Side-chain changes in a nanobody against a NUDIX domain-containing protein

The target was a NUDIX domain-containing protein from Halocatena marina: MGKNACPTCTVHIFHVPCPCAGVAVRKEATVLLIQRASPPYQGTWALPGGVIEYGESPDEAATRELREESNLTVSPTDLTLTSTRGWNDEVDDPYDVSTVRVCFGVSRVQTTGEPKAGADVQAVRFWSPKKSKRSYNRVS

The starting nanobody, numbered sequentially along its chain, was: EVQLVESGGGVVQPGGSLRLSCVASRIDVSDLMLAWYRQTPGNQRDWLATIDSSGSTEYADSVKGRFTVSRDNAKNTVYLQMNSLRPEDTALYYCRDEIAGYWGQGTLVTVSS

Predicted structure:
Amino acid sequence: MGKNACPTCTVHIFHVPCPCAGVAVRKEATVLLIQRASPPYQGTWALPGGVIEYGESPDEAATRELREESNLTVSPTDLTLTSTRGWNDEVDDPYDVSTVRVCFGVSRVQTTGEPKAGADVQAVRFWSPKKSKRSYNRVS
Amino acid sequence: EVQLVESGGGVVQPGGSLRLSCVASRIDVSDLMLAWYRQTPGNQRDWLATIDSSGSTEYADSVKGRFTVSRDNAKNTVYLQMNSLRPEDTALYYCRDEIAGYWGQGTLVTVSS
Repeated sequence: MGKNACPTCTVHIFHVPCPCAGVAVRKEATVLLIQRASPPYQGTWALPGGVIEYGESPDEAATRELREESNLTVSPTDLTLTSTRGWNDEVDDPYDVSTVRVCFGVSRVQTTGEPKAGADVQAVRFWSPKKSKRSYNRVS
Repeated sequence: EVQLVESGGGVVQPGGSLRLSCVASRIDVSDLMLAWYRQTPGNQRDWLATIDSSGSTEYADSVKGRFTVSRDNAKNTVYLQMNSLRPEDTALYYCRDEIAGYWGQGTLVTVSS
């Protein structure tokens, strides 16, 4: 109960993984990916998504990131939870980064707007990734 | 777990051509979204081209019109055909499973002027 508390201010200090949320927008057998515009990993394709901000639920973060990165709008209540996963975020990153990723799915027809790359994104495109059970756990 | 092996690198004169191969094992290459990257010393890996499971492709502006990605399912191989090579194309070339994040070992291409 106070084991991780600051001795002066009594604030609890915790070592936690970085919380991230993303969303797979599906159009038939394709999924919307965004292409990163900036280092690190510039040019890499990933699901729309990012860090869950203070005070956000995962579904709110996923819809916010979707709009910011791809110009698509969807209600958080229309998202379906598809997976949760804890792992390092990048195989090539020399830093040990621990993340928790909450991934959602939604159909393109439930979204509004036309796909358009956001400020930190250089392209958006529907791709036909592997159709097997491999999860999309790379978020921007 | 996917394993990827690049080959076909070598030394070529400016204006020449090379074809790189990326052979997949433990998975059908037709089930992959696979991309080519290149890296020069001291720099991050730059994306060049992607081919998805349906055969759809996209290219970086720096190589569009000169490089072509293709797939041969019978050989479980993705190719990068590089034409009109320039000294600035000298690099270590990698293929990558874009979804899983796995890289091949790389194959060196040198364009000597």

All structures and effects on binding described here came from computational prediction, and none was measured in a laboratory.

The first change, A100->D in CDR3, was a predicted gain for binding. Alanine had only grazed target R134, whereas aspartate formed a salt bridge with target R85, and binder Y37 and R96 settled against target T44. Pairing a carboxylate with a nearby arginine probably helped. This mutant became the template, the best design so far, on which further changes were made.

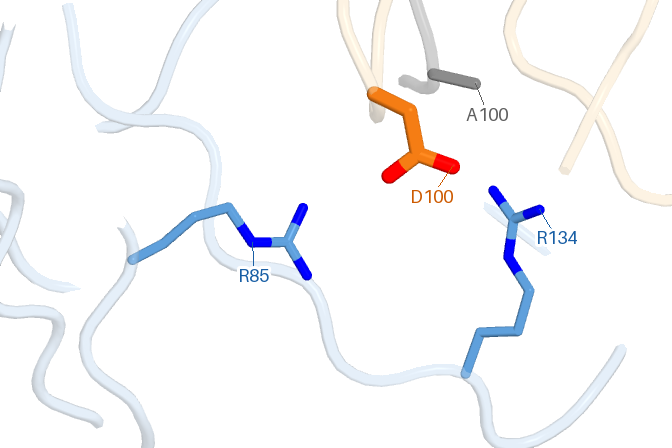
A100->D near target R85 and R134, with the old side chain gray, the new one orange and target residues blue. Each close-up shows one of several predicted models, with close polar atoms joined by dashes; the description keeps to bonds found in a majority of the models.

Given E98->K and I99->L, the next mutant was expected to fall far short of the template. In CDR3, E98 had skimmed target T44 and W45, while I99 had rested on target P129 and Y136. The mutant could not be placed reliably on the target, so the effects of reversing one charge and reshaping a hydrophobic side chain could not be separated. Both changes were discarded.

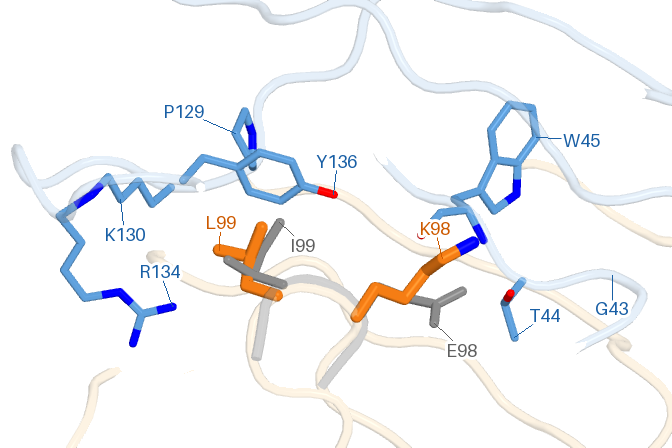
E98->K and I99->L laid onto the template's pose, near target T44, W45, P129 and Y136.

The mutant combining E58->A and I99->D was a stronger predicted binder than the template. In CDR2, alanine gave up the salt bridge from E58 to target R125 but stayed against target W127. D99 kept contact with target P129, traded Y136 for K130, and hydrogen-bonded to the K130 backbone. CDR1 also engaged, with I27 and L32 meeting target K130 and D31 forming a backbone hydrogen bond with target K131. The new contacts may have outweighed the lost salt bridge, although neither change was tested alone. Both entered the template.

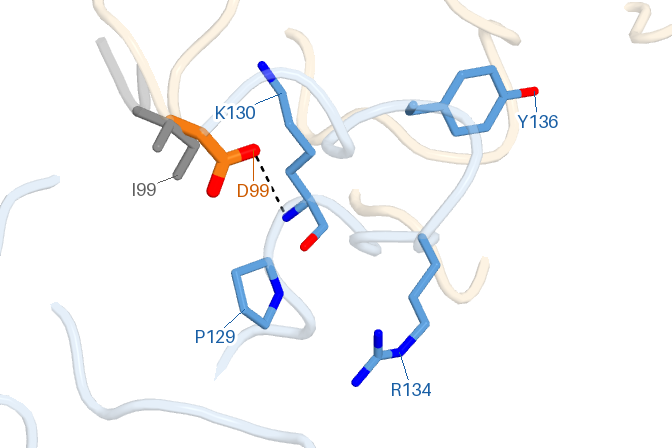
I99->D near target P129, K130, R134 and Y136.

D28->E in CDR1 was expected to leave binding as it was. Neither acid made a lasting contact with the target, so the extra methylene presumably had nothing to reach. The template kept D28.

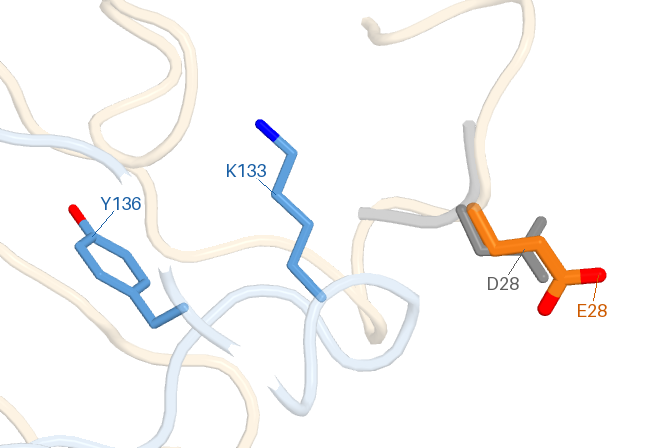
D28->E with target K133 and Y136.

With T50->D and D99->W in place, the modelled binder appeared to underperform the template by a wide margin, and no dependable complex emerged. T50 in CDR2 had lain against target W127, where a carboxylate might be costly to bury. Tryptophan, meanwhile, replaced a small polar residue beside target P129 and K130 with a bulky ring. Either change could have been responsible, and neither was kept.

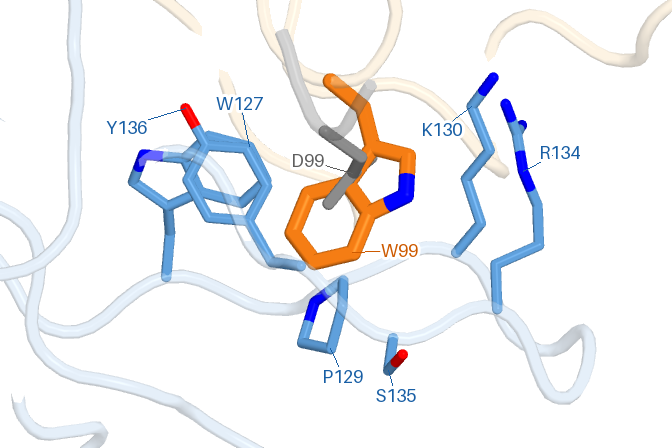
D99->W near target P129, K130, R134 and Y136.

D28->T was predicted to be binding-neutral. Threonine, like aspartate, found no stable partner on the target, suggesting that charge at this position mattered as little as length. The template was unchanged.

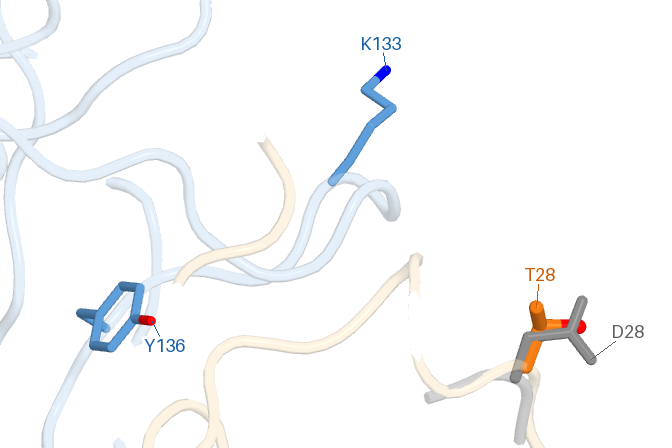
D28->T with target K133 and Y136.

Given S53->F in CDR2 and G101->N in CDR3, the mutant was expected to bind less well than the template. Phenylalanine preserved the backbone-to-backbone hydrogen bond with target S128 but lost serine's additional bonds to the backbone of target S128 and P129. N101 only brushed target W87 and R138. Binder W103 gained contact with target Y41, but CDR1 lost contacts with target K130 and K131. Either the large ring or the loss of glycine's flexibility may have shifted the loops, and both changes were dropped.

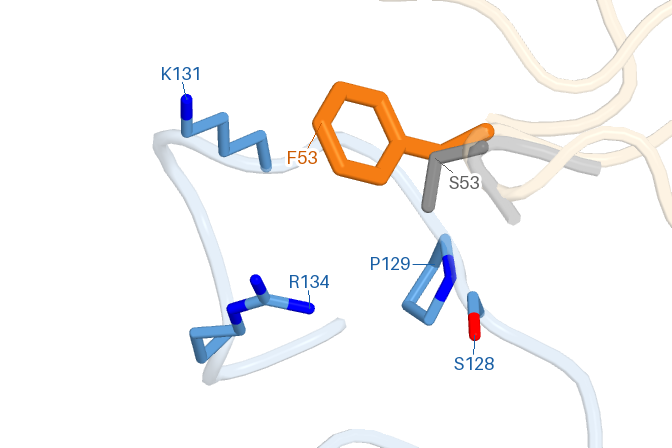
S53->F near target S128, P129, K131 and R134.

The A58->Y mutant was a far weaker predicted binder than the template. Tyrosine reached target R125 as well as W127, but framework W47 of the binder came away from target Q35 and G43. The ring probably made room for itself at the expense of neighboring packing, so a local gain in contact came at a cost to the whole interface. Alanine stayed.

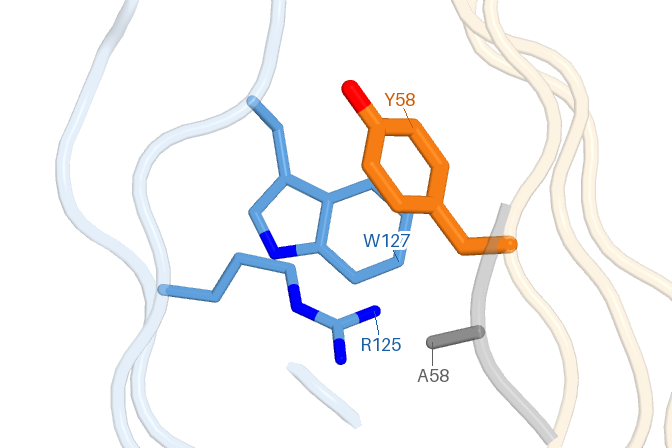
A58->Y near target R125 and W127.

S53->T was expected to make little difference to binding. Threonine, which also carries a hydroxyl, reproduced serine's hydrogen bonds to target S128 and P129. Its added packing against S128 brought no evident benefit, and serine was retained.

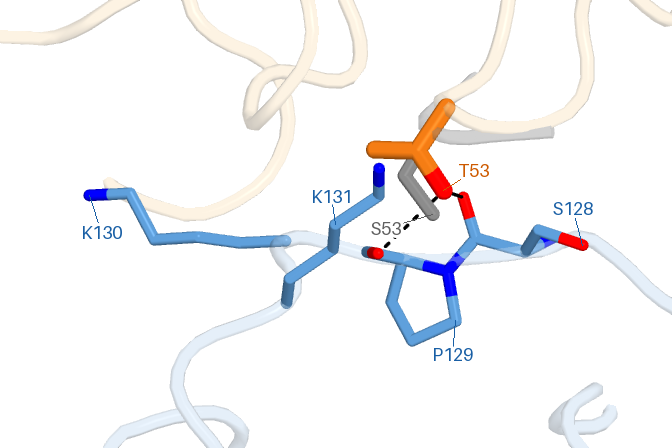
S53->T near target S128, P129, K130 and K131.

With S30->D and D97->T in place, the binder appeared in the prediction to match the template. Position 30 in CDR1 remained at the fringe of target K131. In CDR3, threonine lost the salt bridge from D97 to target K130 and found no steady replacement. That bridge seemed dispensable, unless D30 compensated for it. Neither change was carried forward.

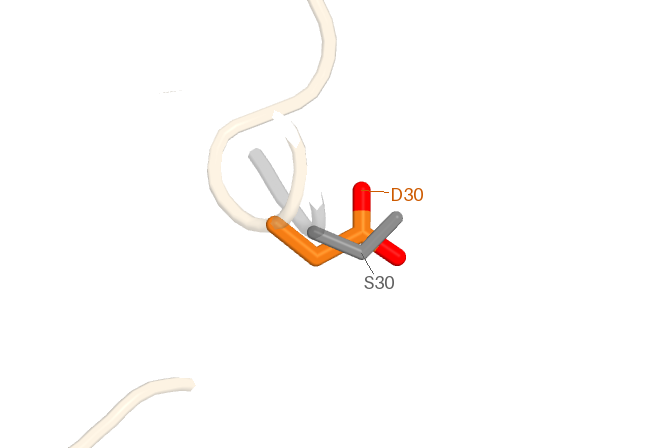
S30->D, with no target residue close enough to be drawn.

E98->N was a computed gain for binding. Glutamate had hardly reached target W45, but asparagine lay against it and hydrogen-bonded to its backbone. Binder T50 also met W45, and binder R96 bonded to target T44, although I27, D31 and Y37 of the binder each lost some packing. A short, neutral amide that can donate a hydrogen bond plausibly suited this site better than an acid. N98 joined the template.

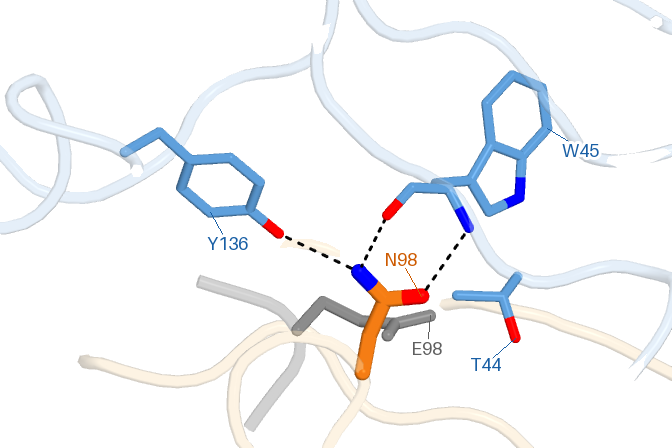
E98->N near target T44, W45 and Y136.

Given S53->H, the mutant was expected to equal the new template. Histidine lost the backbone-to-backbone bond with target S128 but kept another hydrogen bond to that backbone and lay along target S128, P129 and K130. These effects may have cancelled, and the change was not adopted.

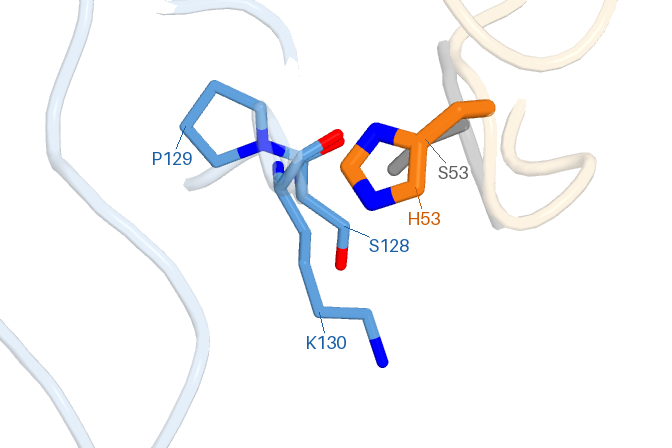
S53->H near target S128, P129 and K130.

The D31->K mutant was predicted to be as effective a binder as the template. Aspartate had leaned on target K130, whereas lysine only skirted target P129, K130 and K131, and binder W103 picked up target D92. Tolerance of a charge reversal beside two lysines suggested a peripheral position. The template kept D31.

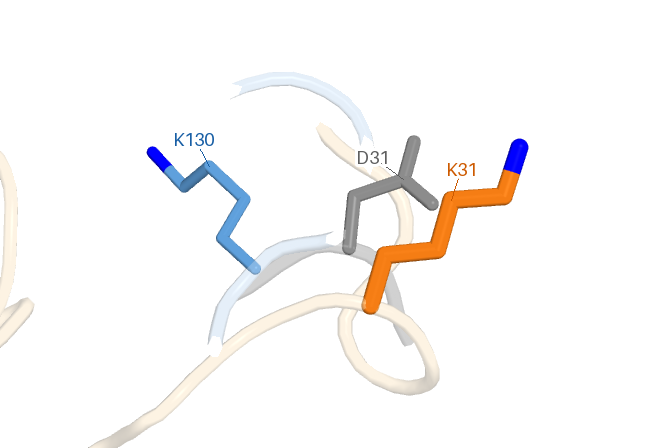
D31->K near target K130.

N98->D was expected to weaken binding. Aspartate lost both the packing and the hydrogen bond with target W45, and the contacts from binder T50 to W45 and binder R96 to target T44 went too. Because aspartate and asparagine have nearly the same shape, the comparison pointed to the amide's neutrality or its donor group, rather than shortness alone, as its advantage. N98 stayed.

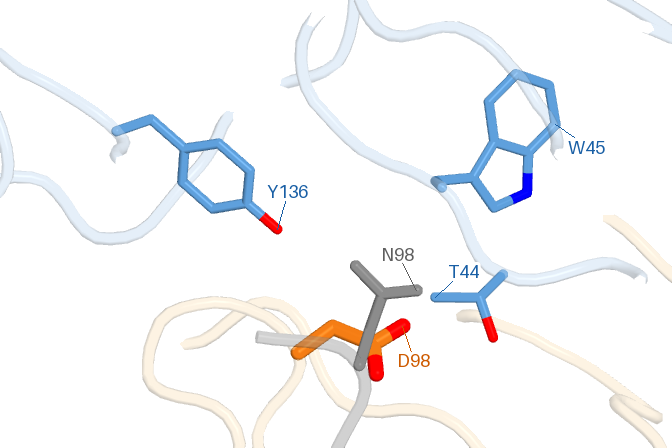
N98->D near target T44, W45 and Y136.

With S53->N in place, the modelled binder appeared level with the template. Asparagine kept the backbone pairing with target S128 and exchanged serine's other hydrogen bond for packing along target S128, P129 and K130. A hydroxyl therefore seemed unnecessary here, but the template was left as it stood.

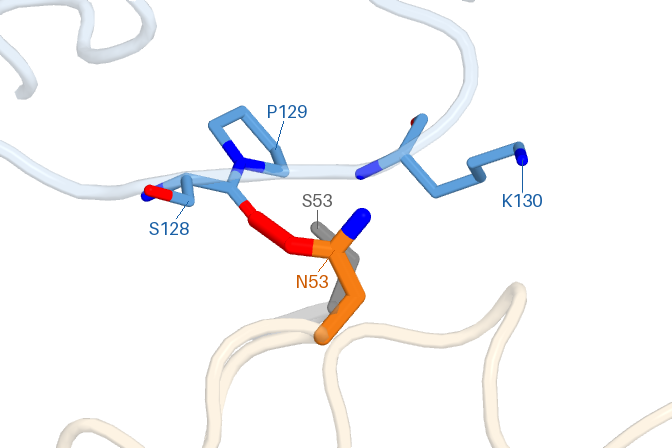
S53->N near target S128, P129 and K130.

D52->Y together with D100->K was a large predicted loss for binding, and the mutant had no well-defined position on the target. D52 in CDR2 had fitted against target W127 and S128 and bonded to the S128 backbone, a spot that tyrosine might crowd. D100 by then only grazed target D92 and K133, though lysine reversed its charge near a basic stretch of the target. The loss could not be assigned to either change, and both were rejected.

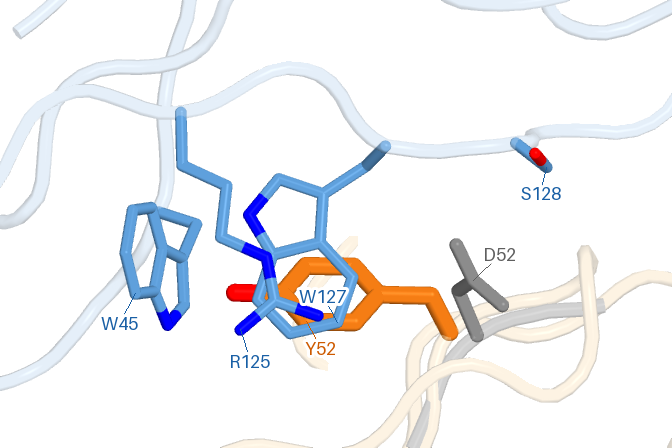
D52->Y laid onto the template's pose, near target W45, R125, W127 and S128.

The best design carried E58->A, E98->N, I99->D and A100->D, and was predicted to bind far better than the starting nanobody, with a confidently modelled interface. Its sequence was: EVQLVESGGGVVQPGGSLRLSCVASRIDVSDLMLAWYRQTPGNQRDWLATIDSSGSTAYADSVKGRFTVSRDNAKNTVYLQMNSLRPEDTALYYCRDNDDGYWGQGTLVTVSS

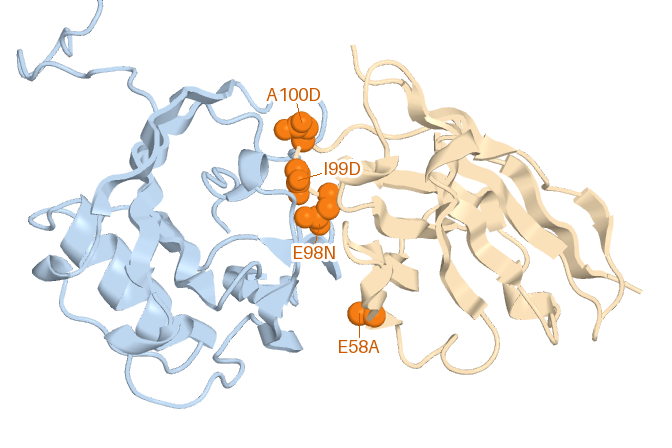
The final complex, with the target pale blue, the binder pale orange and side chains that differ from the start as orange spheres.

Overall, the predictions favored a binder that covered target W45 and W127 with modest side chains at M33, T50, D52 and A58, while binder W47 held target Q35 and G43. Binder positions 52 to 54 hydrogen-bonded to target S128, and position 53 accepted several polar residues. In CDR3, the predictions favored a neutral amide at 98 for the backbone of target W45, supported by R96 bonding to target T44. They also favored aspartate at 100, although its early salt bridge did not persist, and aspartate at 99, introduced alongside A58 and ultimately paired with target K133 and Y136.

The changes tried at binder positions 28, 30, 31 and 97 offered little. The clearest things to avoid were tyrosine at 58 and an acid at 98. Large aromatics at 52 or 99, an acid at 50, lysine at 98 or 100, and F53 with N101 were also disfavored, though only on the evidence of paired changes.